# Side-chain chemistry of a minibinder against Crygm2d3

The site considered here, on the Crygm2d3 protein from Euteleostomi, poses a mixed chemical problem. Arginines and acidic residues lie among tyrosines, a methionine and exposed backbone, so a binder must cover nonpolar surface while compensating the polar groups from which it displaces water.

Target sequence: MKVTFFEDRNFQGRSYECMGDCGDFSSYMSRCHSCRVDSGCWMMYDQPNYMGSGYFFRRGEYADYMSMFGMNNCIRSCRMIPMYRGSYRMRIYERENFGGQMYEMMDDCDNIMDRYRMSHCQSCHVMDGHWLFYDQPHYRGRMWHFGPGQYRNFSNYGGMRFMSMRRIMDSWY

Starting minibinder, 73 residues: DPVKEEPFIDGLKVKIEKDENNDVKVTVKEIGGDNKGLKVKAKIEKKDKEIKVTVKIKFEGKDITYTLKLPKN

Folding the sequences together gives this model.
Amino acid sequence: MKVTFFEDRNFQGRSYECMGDCGDFSSYMSRCHSCRVDSGCWMMYDQPNYMGSGYFFRRGEYADYMSMFGMNNCIRSCRMIPMYRGSYRMRIYERENFGGQMYEMMDDCDNIMDRYRMSHCQSCHVMDGHWLFYDQPHYRGRMWHFGPGQYRNFSNYGGMRFMSMRRIMDSWY
Amino acid sequence: DPVKEEPFIDGLKVKIEKDENNDVKVTVKEIGGDNKGLKVKAKIEKKDKEIKVTVKIKFEGKDITYTLKLPKN
Repeated sequence: MKVTFFEDRNFQGRSYECMGDCGDFSSYMSRCHSCRVDSGCWMMYDQPNYMGSGYFFRRGEYADYMSMFGMNNCIRSCRMIPMYRGSYRMRIYERENFGGQMYEMMDDCDNIMDRYRMSHCQSCHVMDGHWLFYDQPHYRGRMWHFGPGQYRNFSNYGGMRFMSMRRIMDSWY
Repeated sequence: DPVKEEPFIDGLKVKIEKDENNDVKVTVKEIGGDNKGLKVKAKIEKKDKEIKVTVKIKFEGKDITYTLKLPKN
């Protein structure tokens, strides 16, 4: 698993390689304008230590990722999402601490209001797989990665109101 | 040996598929929309050991270029 970051657009300038989670490469590069994802799925963050805004990258070459994703700041940290092969299952809950109405899903959902009459959710239990949650319908807006686990209160994520979710399915070769 | 890659780009469904004959199909659609503001160009270059796929997308005032290198069968 490797991602290479480049100082300038179009893979020019000095480069920095991450072979797993990298908490801060800003001391090596003041600019970071392109990257190559050789394998795997990654969350990229615009602050050190996986802080700030997160963006999801798959395998490929990104000659100008800031323009592509509308970013104001360079990537400063990255976290590898573990490869997963299997079923996908999670539950979303109307209220915190798994309260209120519950809906279980095994597939992507592009609008929980349309599907479930739910304006947003406040907690979730991810049983299987890795998921991206978005604060707007149709996989738009701010995003957050959730792997297997229990997430009891989304107010802890800056008051985000998630409206759509999709599976992170690895590519096959 | 089919290959499928689906980069995640805000508001877009993007799919790149290669079949065992090294034929590549690129699909780009607006999620929840009618594609009217979407322009897509794909370039497929078959080289000795790899296939280079370049997808250029104009969408919502953004210019997006995504490149993927695939193995040849």

All structures and outcomes below are computational predictions, and none has been tested by experiment.

In the starting design, binder strand 6 runs alongside target R59 to Y62, strand 1 passes target R58, and loop residues reach target H138 to R140. Each mutant is made from, and compared with, the best design so far, called the current lead. Residues belong to the binder unless marked as the target's.

## K69R

With K69R, predicted binding improves over the starting design. The lysine, on strand 6, already forms a salt bridge with target E61. Arginine keeps the bridge and also rests against the glutamate, which plausibly outweighs the loss of a hydrogen bond from the E6 backbone to target R58. This mutant becomes the current lead.

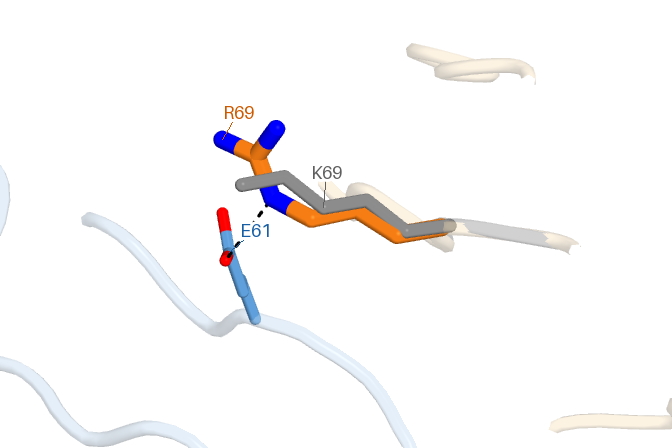
K69R beside target E61, with the old side chain in gray, the new one in orange and target residues in blue. Dashes in these pictures mark polar contacts in a single prediction; some don't hold up in repeat predictions, and the text doesn't count them.

## R69H

The R69H mutant shows a loss in computed affinity. Histidine still touches target E61 and hydrogen-bonds to it, while its backbone bonds to target R59, but the salt bridge disappears. A shorter, mostly neutral side chain seems a poor substitute for a cation here, and R69 stays.

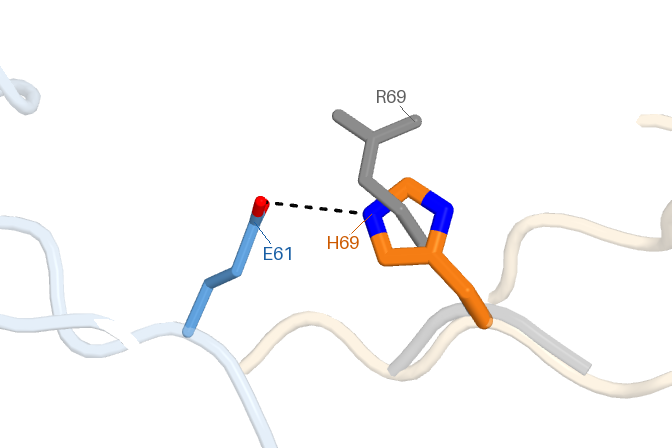
R69H next to target E61.

## T67S

Incorporating T67S is predicted to boost affinity. Both residues pair backbone to backbone with target E61, but serine, lacking threonine's methyl group, exchanges a packing contact for a further hydrogen bond to that glutamate. Away from strand 6, G11 gains a main-chain hydrogen bond with target Y139. Either change may contribute, and T67S joins K69R in the current lead.

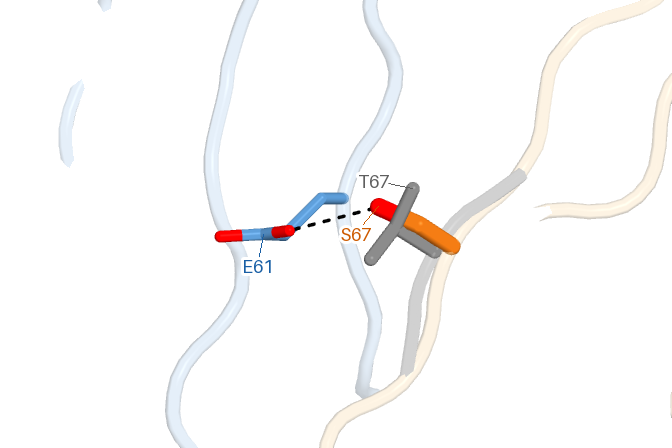
T67S with target E61.

## L68V

With L68V in place, the target is expected to be engaged less well than by the current lead. Leucine, on strand 6, lies against target R59, whereas valine only grazes target R59 and G60. Arginine offers a sizeable packing surface, which the shorter valine apparently struggles to reach.

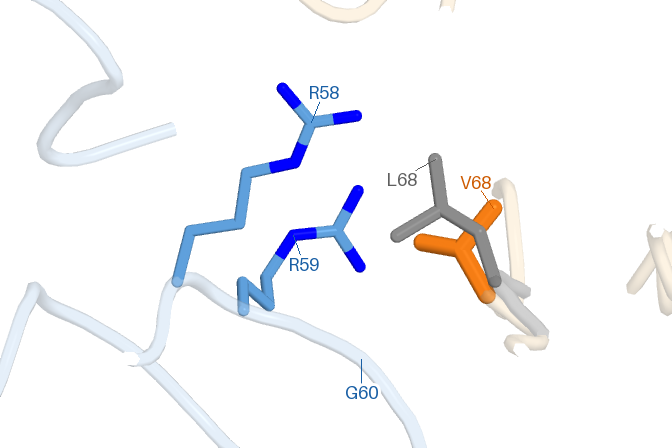
L68V near target R58, R59 and G60.

## L68K

Introducing L68K lowers the binder's predicted affinity. Lysine makes scant contact with target R59. The salt bridge from E5 to target R58 is also lost, as is a bond that the current lead makes from the R69 backbone to target R59. Length alone appears insufficient, and a positive charge is probably unwelcome beside these arginines. L68 is retained.

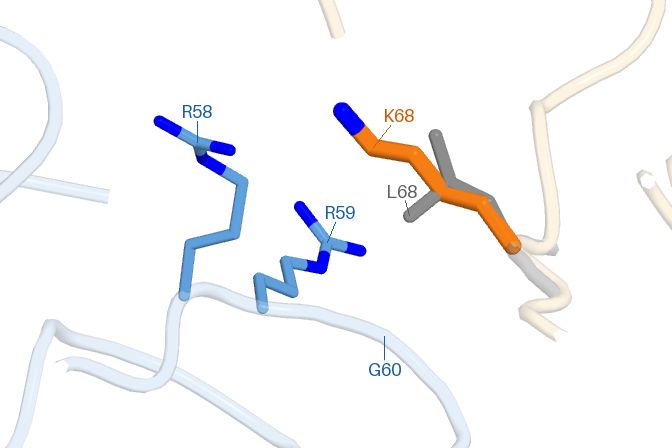
L68K near target R58, R59 and G60.

## S67H

Judged against the current lead, S67H confers greatly diminished binding in the model. Backbone pairing with target E61 survives, but ring packing replaces serine's additional hydrogen bond, and G11 loses its bond with target Y139. The contacts that arrived with serine are thus undone, suggesting that bulk is hard to accommodate here.

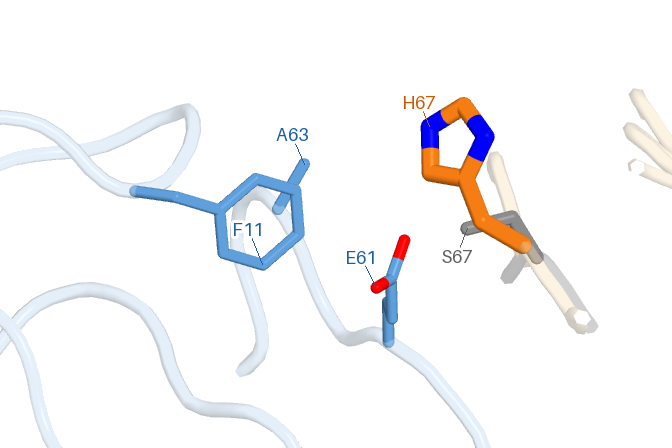
S67H among target F11, E61 and A63.

## G11S

With G11S, predicted binding deteriorates. Serine touches target R140 and hydrogen-bonds to it, but gives up the main-chain bond that glycine makes with target Y139. Glycine can adopt backbone angles that are costly for other residues, and this loop may need that freedom. G11 is kept.

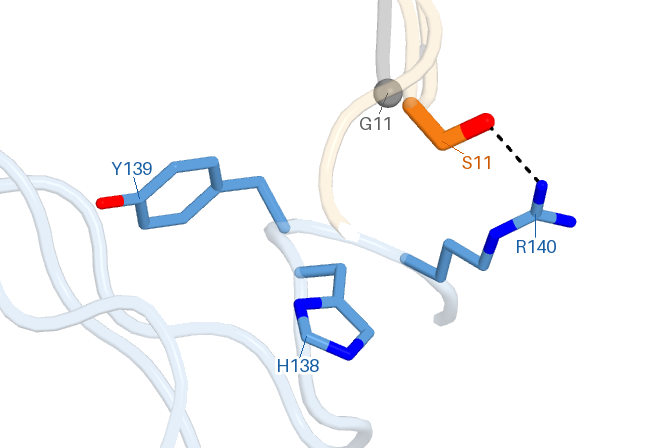
G11S alongside target H138, Y139 and R140.

## E5V

The E5V mutant shows a large loss in computed affinity. The glutamate, on strand 1, forms salt bridges with target R58 and R59. Valine instead settles against target M43, Y55, F56 and M143, pairing with the backbone of the last, while R69 gains packing on target E61. These new contacts apparently cannot repay the loss of charge pairing with the arginines.

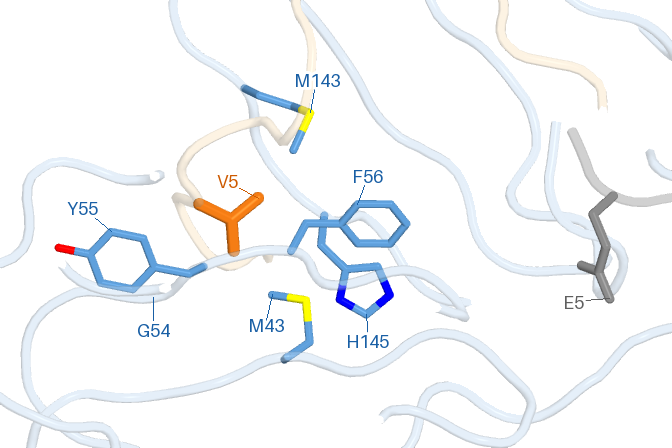
E5V with target M43, G54, Y55, F56, M143 and H145, the old binder overlaid on the new pose.

## S67W

Incorporating S67W is predicted to reduce affinity sharply. Tryptophan spreads over target R59, G60 and E61 without serine's hydrogen bonds, and the binder shifts. R69 loses its salt bridge with target E61 and its backbone bond to target R59, although K4 now meets target Y173 and K62 packs and hydrogen-bonds with target M68. As with histidine, the ring seems too large, and here even the strand pairing fails. S67 remains.

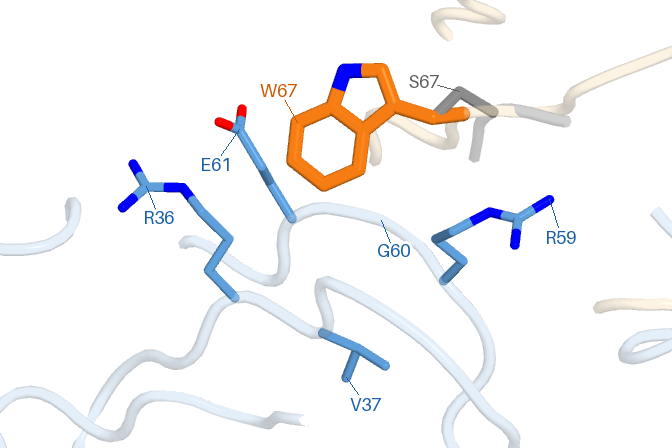
S67W with target R36, V37, R59, G60 and E61, the old binder overlaid on the new pose.

## Y66F

With Y66F in place, modelled binding is far weaker than for the current lead. Phenylalanine preserves the packing of this strand 6 ring on target G60 and Y62. Without the hydroxyl, however, the hydrogen bonds to target R58 and the target R59 backbone vanish, along with the salt bridge from E5 to target R58. The hydroxyl may therefore both anchor the ring and help position that arginine.

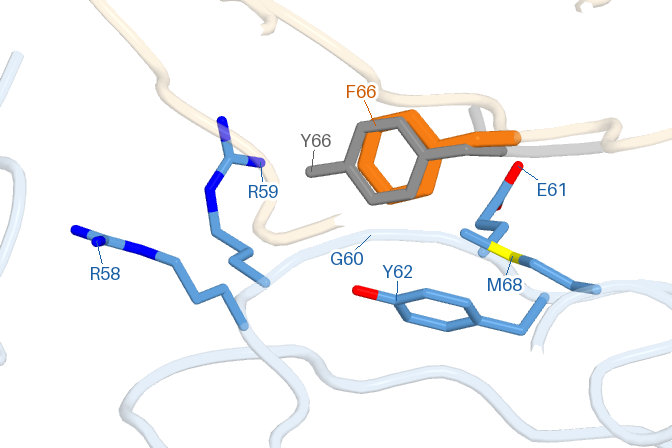
Y66F surrounded by target R58, R59, G60, E61, Y62 and M68.

## P7L

Introducing P7L raises the binder's predicted affinity. Proline and leucine both lie against target R58, so the contacts do not explain the gain. Leucine might fit the arginine more closely, or suit strand 1 better than proline's constrained backbone does. P7L is carried forward with K69R and T67S.

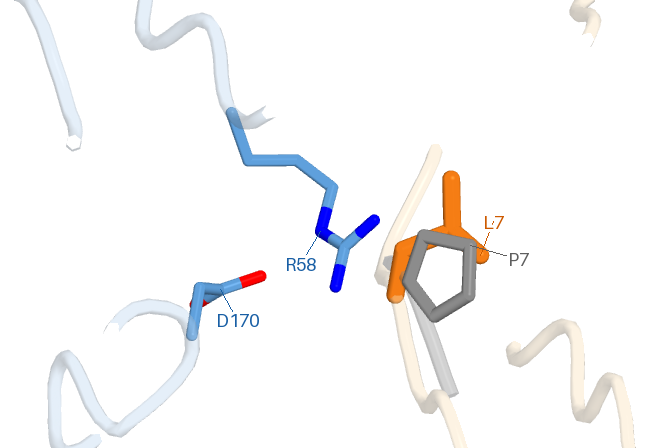
P7L near target R58 and D170.

## E6H

Judged against the current lead, E6H confers essentially no change in predicted binding. The glutamate, on strand 1, only brushes target R58 and D170, and histidine brushes just the latter. S67 trades packing on target E61 for a hydrogen bond to it. The side chain at position 6 appears peripheral, and the mutation is not kept.

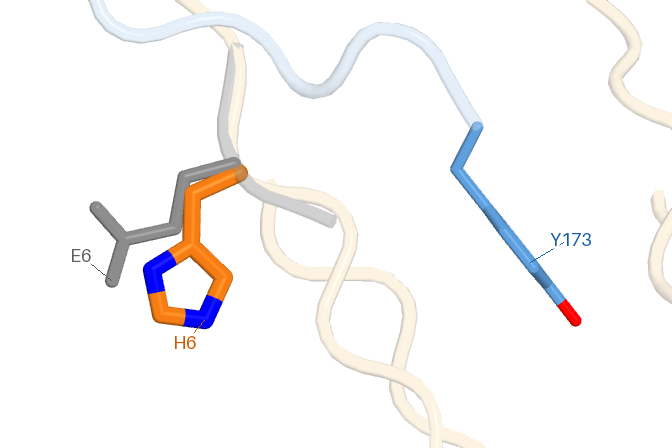
E6H with target Y173.

## K4E

With K4E, predicted binding holds steady. Neither residue makes a lasting target contact from this strand 1 position, which probably explains why a charge reversal is tolerated. The current lead is unchanged.

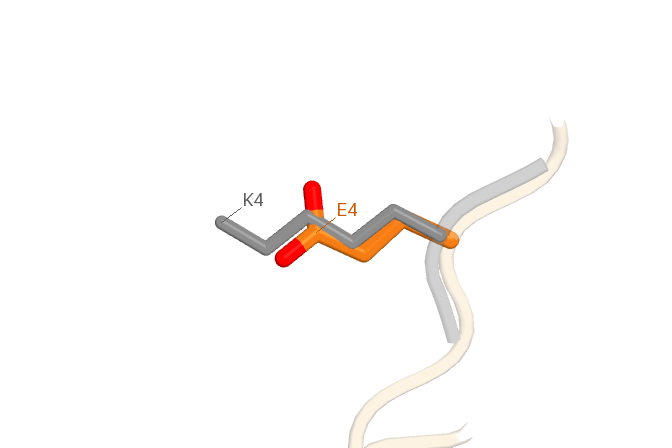
K4E, with no target residue close enough to be drawn.

## D63N

The D63N mutant shows about the same computed affinity as the current lead. Aspartate and asparagine alike merely skim target S67 and M68, so the charge at this strand 6 position seems to matter little. D63 stays.

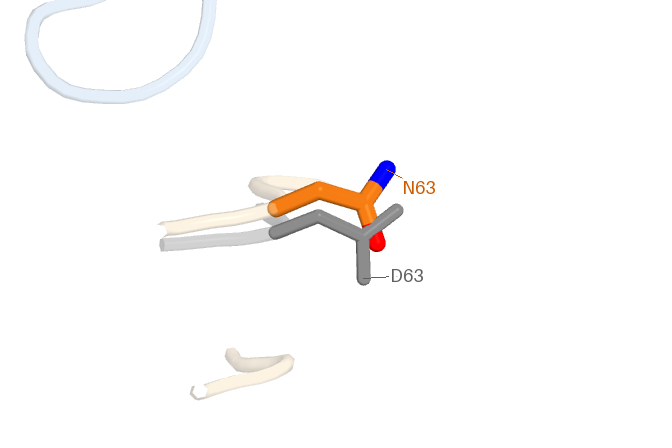
D63N, with no target residue near enough to appear.

## F8Q

Incorporating F8Q is expected to reduce affinity. Like phenylalanine, glutamine reaches from strand 1 to target Y139 and R166, so the partners alone do not account for the loss. A flat aromatic face probably packs against tyrosine and arginine better than a flexible, polar amide.

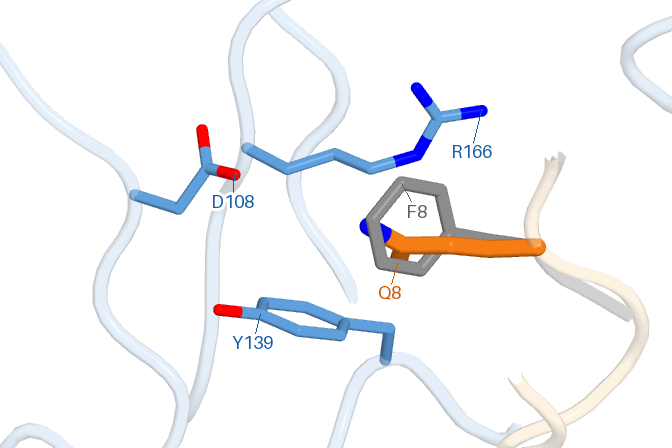
F8Q among target D108, Y139 and R166.

## I31E

With I31E in place, the target is predicted to be engaged less well. This loop position still rests on target H138 and Y139, but now brings a negative charge close to target D110. S67 again swaps packing for a hydrogen bond with target E61. Repulsion and reduced hydrophobicity at position 31 are the likely costs, and I31 is retained.

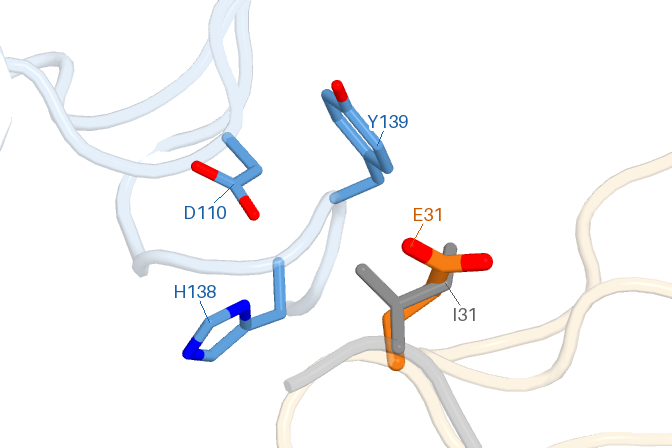
I31E beside target D110, H138 and Y139.

## F8Y

Introducing F8Y leaves predicted affinity about where it is. Tyrosine maintains the packing on target Y139 and R166, and S67 makes the same swap at target E61. Read alongside F8Q, this suggests that the ring matters and the added hydroxyl offers little. F8 is kept.

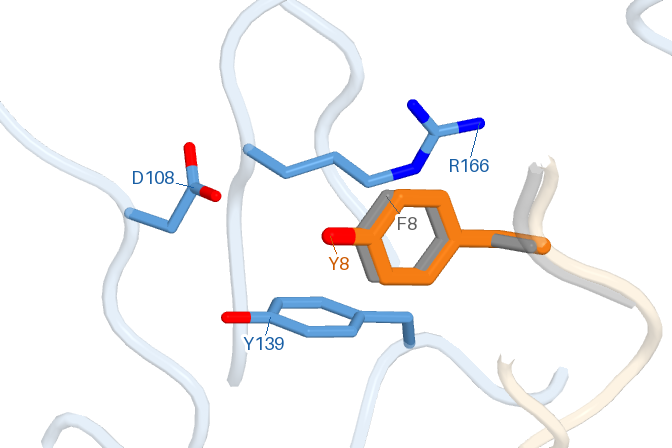
F8Y among target D108, Y139 and R166.

## P7L, T67S and K69R together

The best design of the series carries P7L, T67S and K69R. It is predicted to bind far better than the starting design, and its interface is modelled with confidence.

Final sequence: DPVKEELFIDGLKVKIEKDENNDVKVTVKEIGGDNKGLKVKAKIEKKDKEIKVTVKIKFEGKDITYSLRLPKN

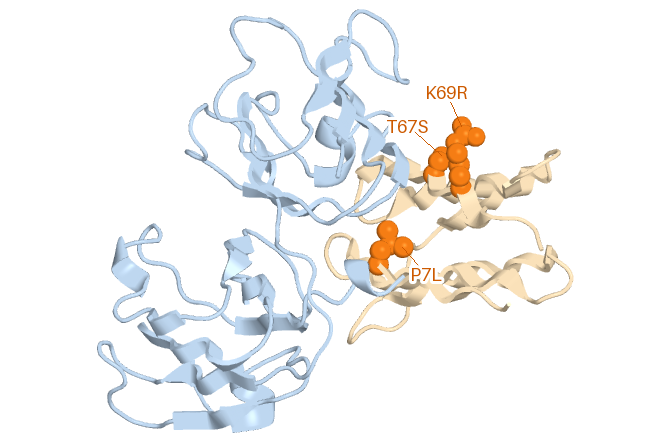
The whole final complex, with the target in pale blue, the binder in pale orange and the side chains changed by P7L, T67S and K69R as orange spheres.

## What the target asks of a binder

The predictions favor a strand 6 that pairs with the backbone of target E61. Along it, they prefer tyrosine with its hydroxyl at 66, a small serine at 67, leucine at 68 to cover target R59, and arginine at 69 to bridge to target E61. On strand 1, they favor an acid at 5 for target R58 and R59, leucine over proline at 7, and an aromatic ring at 8. In the loops, glycine at 11 and a hydrophobic residue at 31 suit the region around target Y139.

The final model also places I9 and I64 on target M68 and T65 on target A63, and pairs D10 and E60 with target R140, although no mutant tests these positions. Positions 4, 6 and 63 tolerate the substitutions tried.

The largest predicted penalties come from placing a bulky ring at 67, removing the hydroxyl at 66 and replacing the acid at 5 with valine. The predictions also disfavor like charges facing each other, as with lysine at 68 near target R59 or glutamate at 31 near target D110.